A binder for this site on the putative acyl-CoA binding protein of Trypanosoma faced a mixed chemical problem. Aliphatic and aromatic side chains on the target's helices lay among lysines and arginines, so covering the greasy surface also meant accommodating positive charges, which are costly to remove from water.

Target sequence: MVEETLDEKFQRLSKTLGVKATRPRMSIQTKLDLYGLWHQATGGPVKTPKPSRVNVVASTKWNARKKYEKLSKDEAKRKFVELAEKVVPPSNL

Starting nanobody (VHH): EVQLVESGGGLVKPGGSLRLSCAASGFTLSDNMNFWFRQAPGKEREFVSAIDDEGNTEYADSVKGRFTISRDNAKNSLYLQMNSLRAEDTAVYYCVTMEVGPYQLDFYWGQGTLVTVSS

This is the structural model for those sequences.
């Protein structure tokens, strides 16, 4: 039996979570963790300076990414998959 | 389809009160972070208040103690109680929802409701 690779899991879970209609309910914090891990896994560390705290939109995005800046892309991908699997129902065999 | 519809704006004298309402359809407010933003003439949109999925609230310093954000989950509605209104509170007020996806943050904005504070 051929197991899914990390990249295959990442792509599948990203697609599942990206579809609004089938996205499972989860806390805002879990959603922000998935957001930050996804960007770290695909684009690496956040490169912009810390935005003003009164700019809630920009600061939310920045803080979510900043949390994971020290992870390699592979480490972030693994953590994304780990967290996503806790909230997405497992596939049947 | 996602919709946010604000109401309750109007003309009020300084020191007065208004309650703004925002009816949401097409999604559940309590699954998201919800906001009030405002835009005064000639100025940038600014943060007023927020409430998260757990009911925790935040306020801009300029409105603390005068404004109260609340949410009625059964009615899927967001509210802003505005007391002790001042001329500088004159603005279009927007109901805003942040939906978090795995790789994007989506912000949905209502059309806005005008609040005018004038003698």
């Amino acid at each position: 039996m051929v197991e899914e690779t990390l990249d295959e899991k990442f792509q599948r879970l990203s697609k599942t979570l990206g579809v609004k209609a089938t996205r499972p309910r989860m806390s805002i914090q879990t959603k922000l963790d998935l957001y930050g891990l996804w960007h770290q896994a695909t684009g690496g560390p956040v490169k912009t300076p810390k935005p003003s705290r009164v700019n809630v939109v920009a600061s939310t995005k920045w803080n979510a990414r900043k949390k994971y800046e020290k992870l390699s892309k592979d480490e972030a991908k693994r953590k994304f998959v780990e967290l996503a699997e806790k909230v997405v129902p497992p596939s049947n065999l | 389809e996602v919709q946010l519809v604000e109401s309750g704006g109007g003309l009020v004298k300084p020191g007065g009160s208004l309650r703004l309402s925002c009816a949401a359809s097409g999604f559940t407010l309590s699954d998201n972070m919800n906001f009030w933003f405002r835009q005064a003439p000639g100025k940038e949109r600014e943060f007023v208040s927020a409430i998260d999925d757990e009911g925790n609230t935040e306020y801009a310093d300029s409105v603390k103690g005068r404004f109260t954000i609340s949410r009625d989950n059964a009615k899927n509605s967001l509210y802003l109680q505005m007391n002790s209104l001042r001329a500088e509170d004159t603005a279009v007020y927007y109901c805003v929802t942040m939906e978090v996806g795995p790789y994007q943050l989506d912000f949905y904005w209502g059309q806005g409701t005008l609040v005018t504070v004038s003698s």

All structures and binding effects described here were computed, and none was measured. Numbering is sequential along each chain and follows no antibody scheme.

In the starting model, the binder's third loop, CDR3, set Val100, Pro102, Tyr103 and Leu105 against the target's helices. Binder Asp31 paired with target Arg25, and binder Glu99 with target Lys20 and Arg23.

## Step 1: p.Phe107Tyr

Adding a hydroxyl with p.Phe107Tyr left predicted binding about the same. Either ring at this CDR3 position rested on target Val57, and the hydroxyl found no evident partner. The starting design remained the current lead.

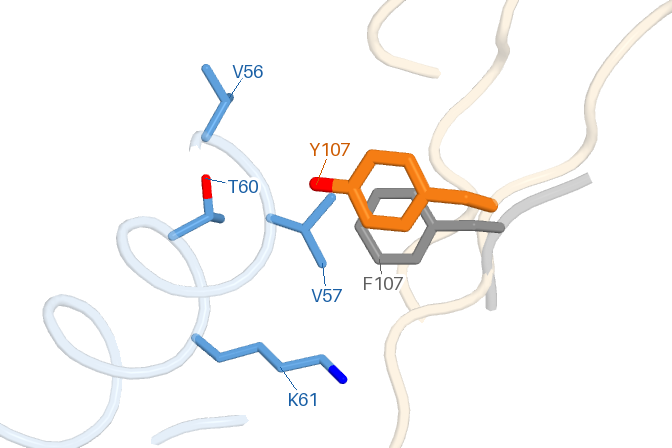
The p.Phe107Tyr change, with the old side chain in gray, the new one in orange, and target Val56, Val57, Thr60 and Lys61 in blue. Here and below, any dashes link polar atoms that lie close in one sampled model; the description keeps to bonds found in a majority of the models.

## Step 2: p.Tyr103Ser

The CDR3 change p.Tyr103Ser was predicted to strengthen binding and was carried forward. Tyrosine had touched target Gly18 and Trp38 while its backbone hydrogen-bonded to target His39. Serine gave up Gly18 but kept the other two interactions. The ring was therefore dispensable, and a smaller residue may have let the loop settle more comfortably.

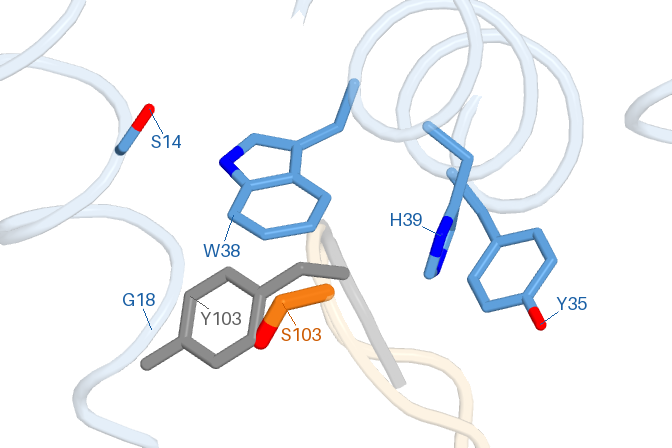
Binder p.Tyr103Ser beside target Gly18, Trp38 and His39.

## Step 3: p.Ser30Arg

Predicted binding hardly moved with p.Ser30Arg in CDR1, and the change was dropped. Serine had made no lasting contact, whereas arginine brought a positive charge near target Arg25. Any repulsion seemed mild, perhaps because water screened it.

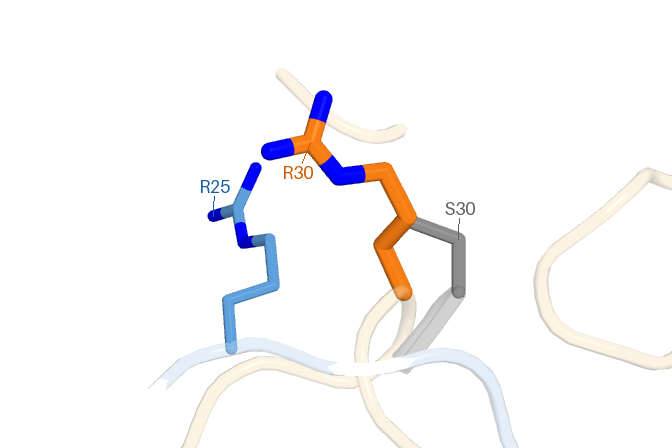
Binder p.Ser30Arg shown with target Arg25.

## Step 4: p.Gly101Thr

With p.Gly101Thr, binding was predicted to strengthen, and this variant became the current lead. The CDR3 glycine had only grazed target Arg23 and Tyr35, while threonine sat against target Gly18. Binder Met98, Val100 and Pro102 gained contacts with target Ile28, Tyr35 and Trp38, respectively, although binder Glu99 lost its salt bridge to target Lys20 and Pro102 left Gly18. Threonine allows less backbone freedom than glycine, so it may have helped by shaping the loop.

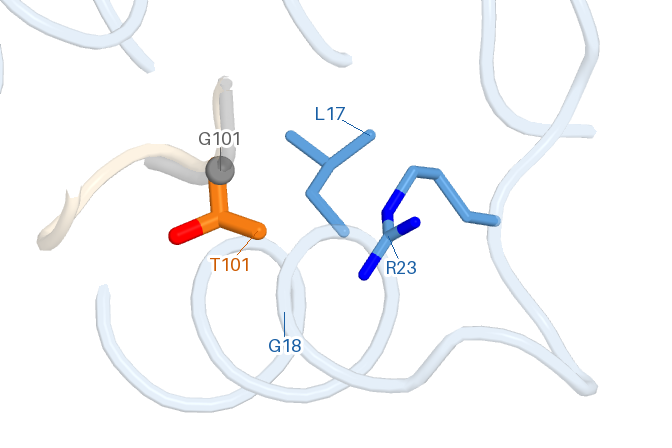
The p.Gly101Thr change near target Leu17, Gly18 and Arg23.

## Step 5: p.Val100Asp and p.Ser103Met

Together, p.Val100Asp and p.Ser103Met in CDR3 were predicted to weaken binding greatly, and neither was kept. Valine had nestled against target Lys31, Leu32 and Tyr35; aspartate instead formed salt bridges with target Arg23 and Lys31. Methionine retained serine's contacts and reached target Ser14 and Leu17, while binder Pro102 shifted off target Leu17 and Trp38. Burying a charge or displacing the proline could have been costly, but the two changes were not tested separately.

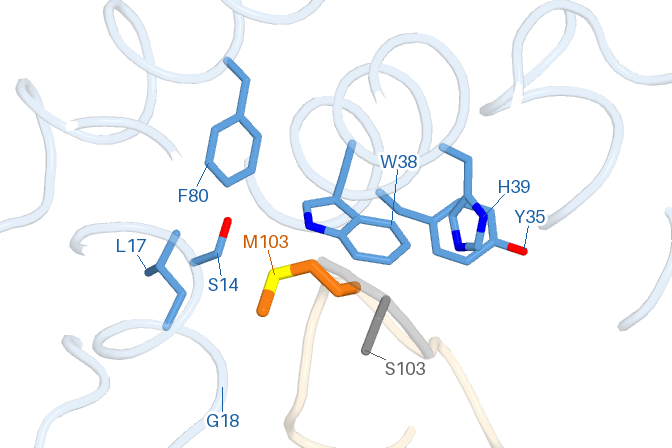
Binder p.Ser103Met among target Ser14, Leu17, Trp38 and His39.

## Step 6: p.Asp53Thr

In CDR2, p.Asp53Thr made no appreciable difference to predicted binding. Aspartate had touched target Ser27 and hydrogen-bonded to the backbone of target Ile28. Threonine made a backbone hydrogen bond to target Arg25 instead, apparently an even exchange. The current lead kept aspartate.

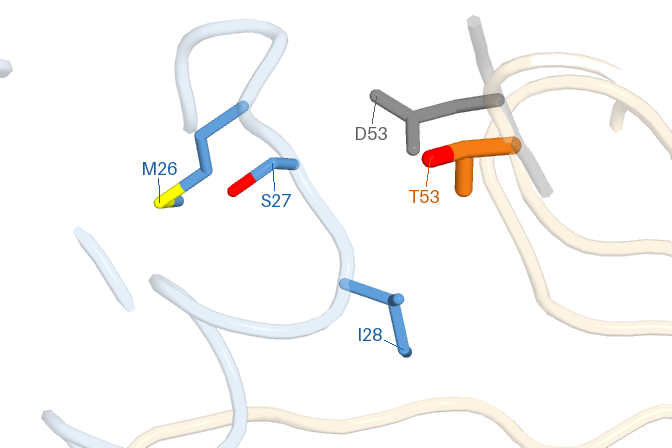
A close view of p.Asp53Thr with target Met26, Ser27 and Ile28.

## Step 7: p.Pro102Ala

The single change p.Pro102Ala was predicted to weaken binding sharply and was discarded. The CDR3 proline had fitted against target Leu17, Trp38 and Phe80, and alanine no longer reached Trp38. Binder Met98 and Val100 also lost target Ile28 and Tyr35, respectively. Proline probably both filled this hydrophobic patch and, through its constrained backbone, held its neighbours in position.

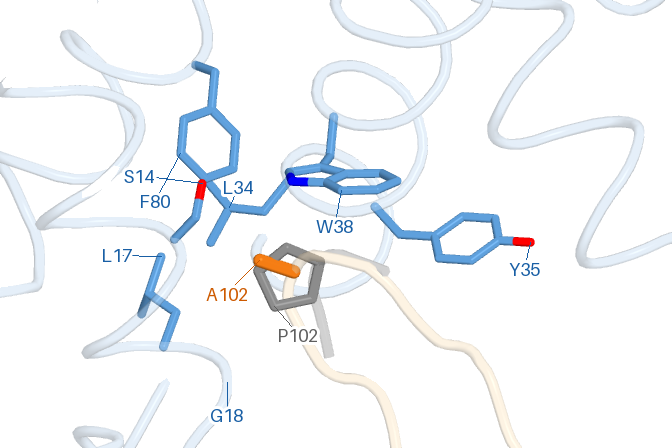
Binder p.Pro102Ala alongside target Leu17, Trp38 and Phe80.

## Step 8: p.Ser103Phe and p.Gln104Val

Much weaker binding was predicted for p.Ser103Phe with p.Gln104Val, so the current lead stood. Phenylalanine added target Ser14, Leu17 and Gly18 to serine's contacts, while valine, like glutamine, merely brushed target Tyr35. Elsewhere in CDR3, Thr101 moved from target Gly18 to Arg23, and Val100 lost target Tyr35. Crowding at binder position 103 would fit the tyrosine and methionine results too, although the valine could have contributed.

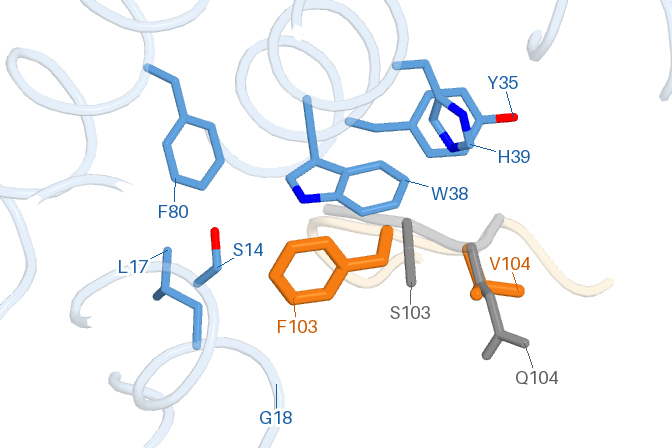
The p.Ser103Phe and p.Gln104Val changes with target Ser14, Leu17, Gly18, Tyr35 and Trp38.

## Step 9: p.Val100Ile

Lengthening a CDR3 side chain through p.Val100Ile was predicted to be roughly neutral, and valine stayed. Isoleucine preserved the contacts with target Lys31 and Leu32 but lost Tyr35. The position seemed to accept another branched hydrophobic residue without profiting from the extra carbon.

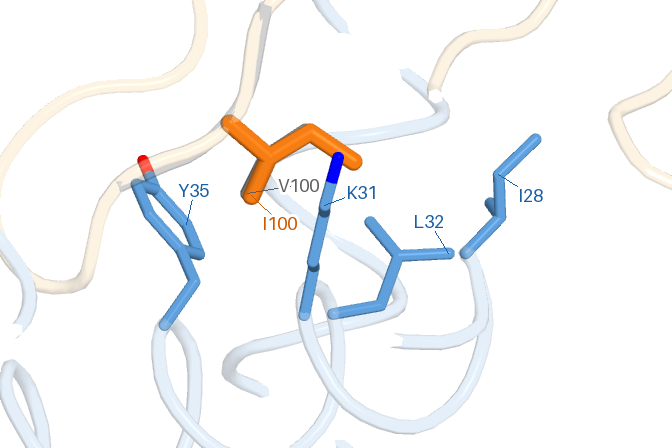
Binder p.Val100Ile beside target Ile28, Lys31, Leu32 and Tyr35.

## Step 10: p.Met33Leu

The CDR1 change p.Met33Leu left computed binding essentially unaltered and was not adopted. Both side chains only skimmed target Ile28, so there was probably little packing to gain or lose in this design.

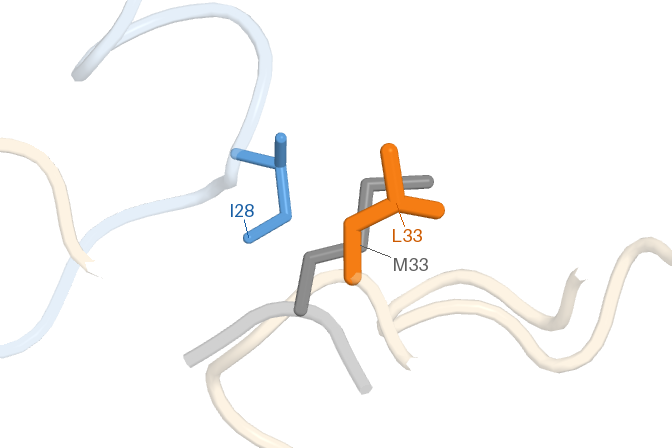
The p.Met33Leu change and target Ile28.

## Step 11: p.Gln104Ser and p.Leu105Glu

Combining p.Gln104Ser and p.Leu105Glu in CDR3 was predicted to strengthen binding, and both entered the current lead. Leucine had lain against target Tyr35, Thr60 and Lys61; glutamate replaced that packing with a salt bridge to Lys61. Serine, much like glutamine, stayed at the fringe of target Tyr35, and it also brushed His39.

Elsewhere, binder Asp31 gained a backbone hydrogen bond with target Ile28 as binder Asp53 lost its own bond there, and binder Thr101 left target Gly18. The new charge pair was a plausible source of the benefit, but neither change was isolated.

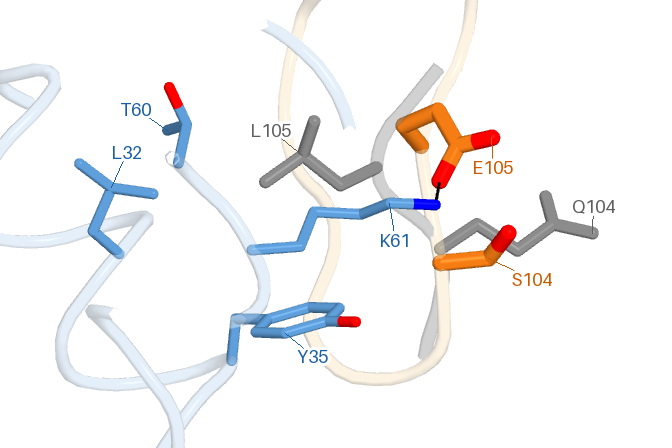
Binder p.Leu105Glu and p.Gln104Ser with target Leu32, Tyr35, Thr60 and Lys61.

## Step 12: p.Glu99Asp and p.Ser104Phe

The CDR3 pair p.Glu99Asp and p.Ser104Phe was predicted to weaken binding severely and was set aside. In the current lead, Glu99 formed salt bridges with target Lys20, Arg23 and Lys31, while Ser104 scarcely met the target. The variant could not be placed reliably, so its contacts offered no explanation. Aspartate may have been too short to reach those charges, or phenylalanine too bulky for the loop.

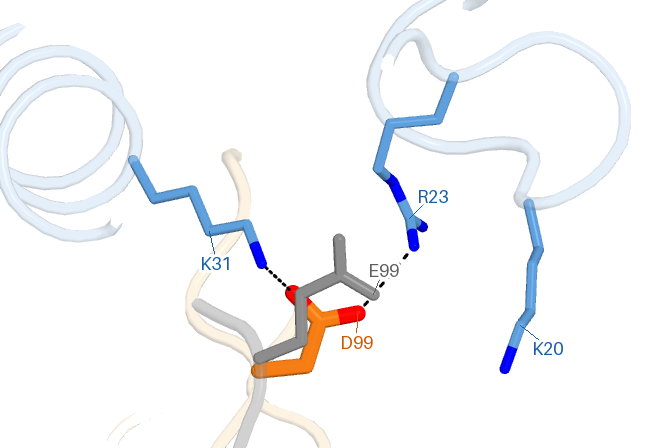
The p.Glu99Asp change with target Lys20, Arg23 and Lys31.

## Step 13: p.Glu58Tyr

Stronger binding was predicted for p.Glu58Tyr in CDR2, and it was retained. Glutamate had paired with target Arg53 and touched target Val56; tyrosine kept only the latter contact. Binder Met33 moved from target Ile28 onto Val56 and Thr60, binder Phe35 and Phe47 withdrew from Val56, and binder Asp53 gained target Leu32. An aromatic ring beside the valine, with this repacking, may have outweighed the lost salt bridge.

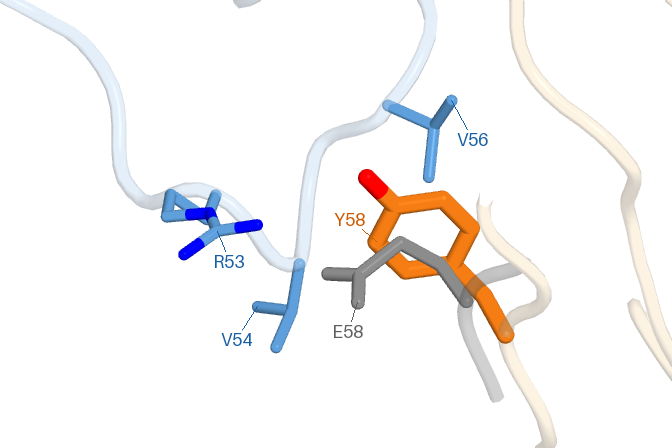
Binder p.Glu58Tyr near target Arg53, Val54 and Val56.

## Step 14: p.Asp53Leu

Removing a CDR2 charge with p.Asp53Leu was predicted to weaken binding, so aspartate remained. It had contacted target Ile28 and Leu32, whereas leucine met only Ile28. Despite these hydrophobic neighbours, the larger, greasier side chain apparently fitted less well.

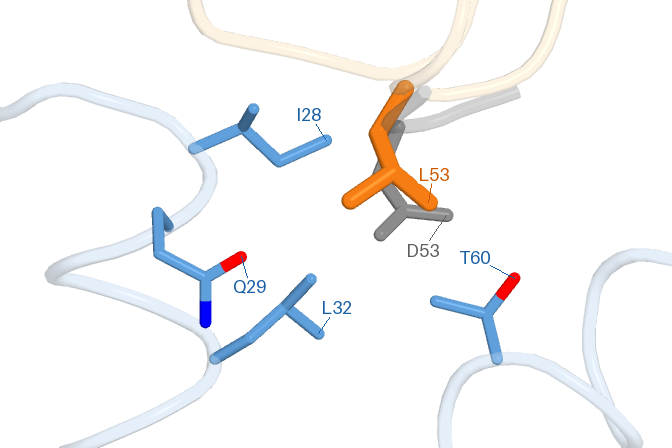
A close view of p.Asp53Leu with target Ile28, Gln29, Leu32 and Thr60.

## Step 15: p.Asp53Tyr

At the same position, p.Asp53Tyr was predicted to weaken binding by a large margin and was rejected. Tyrosine also kept target Ile28 and lost target Leu32. The trend from threonine through leucine to tyrosine suggested a size limit, though threonine had been tried in an earlier lead.

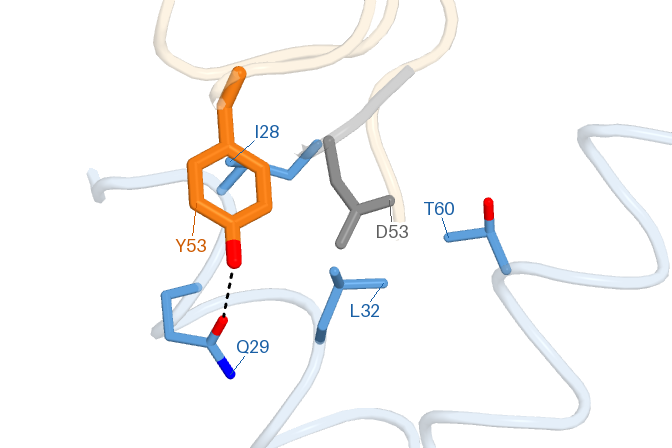
Binder p.Asp53Tyr beside target Ile28, Gln29, Leu32 and Thr60.

## Step 16: p.Asn32Leu

Binding was predicted to weaken steeply with p.Asn32Leu in CDR1, and the current lead was unchanged. Asparagine had hydrogen-bonded to target Lys31. Leucine, whose side chain cannot do so, made only glancing contact with target Ile28 and Lys31. Binder Thr28 also lost its hydrogen bond to target Arg25, and binder Asp31 its contact with target Met26, suggesting a wider disturbance of CDR1.

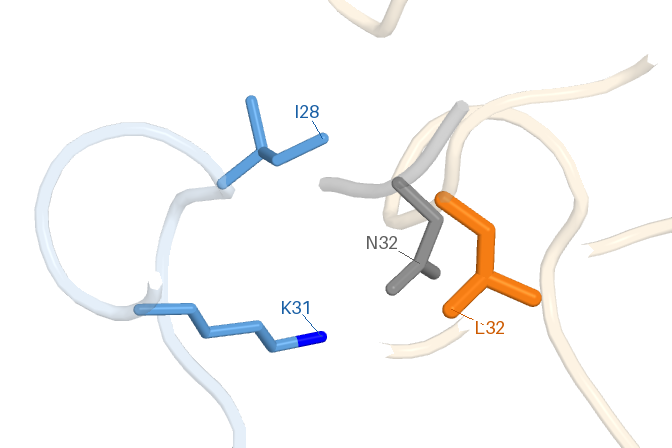
The binder's p.Asn32Leu change with target Ile28 and Lys31.

## The resulting design and what the target favored

The best design overall came from step 13 and carried p.Glu58Tyr, p.Gly101Thr, p.Tyr103Ser, p.Gln104Ser and p.Leu105Glu. It was predicted to bind far more strongly than the start, and its interface was modelled with confidence.

Final sequence: EVQLVESGGGLVKPGGSLRLSCAASGFTLSDNMNFWFRQAPGKEREFVSAIDDEGNTYYADSVKGRFTISRDNAKNSLYLQMNSLRAEDTAVYYCVTMEVTPSSEDFYWGQGTLVTVSS

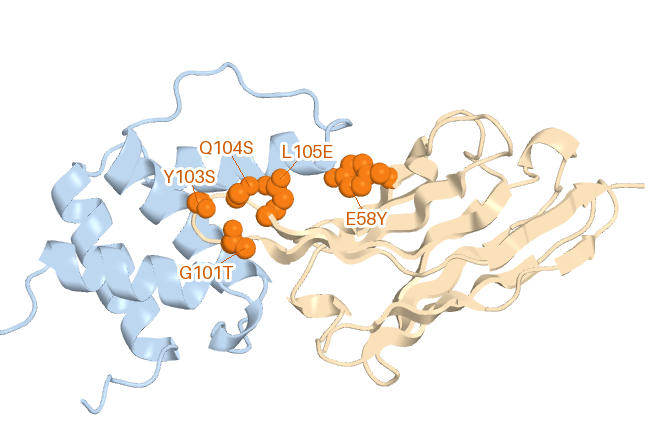
The whole final complex, with the target in pale blue, the binder in pale orange and side chains that differ from the start as orange spheres.

The predictions favored a compact hydrophobic centre in CDR3: Pro102 against target Leu17, Trp38 and Phe80, and valine or isoleucine at binder position 100 against target Lys31 and Leu32. Beside them, threonine was preferred to glycine at 101, and a small serine to tyrosine at 103, where the backbone supplied the bond to target His39. In CDR2, tyrosine at 58 suited the surface around target Val56.

Around that centre, the favored design met the target's positive charges with acidic and polar groups. Binder Glu99 engaged target Lys20, Arg23 and Lys31, and binder Asn32 hydrogen-bonded to Lys31. Binder Asp31, Glu105 and Asp106 paired with target Arg25, Lys61 and Arg23, respectively. Of these binder residues, only Asn32 was tested alone.

The predictions argued against trimming Pro102 to alanine, making position 32 hydrophobic, or placing a large side chain at 53. Less directly, because the evidence came from paired changes, they also discouraged a charge at 100, a shorter acid at 99 and hydrophobic bulk across 103 and 104.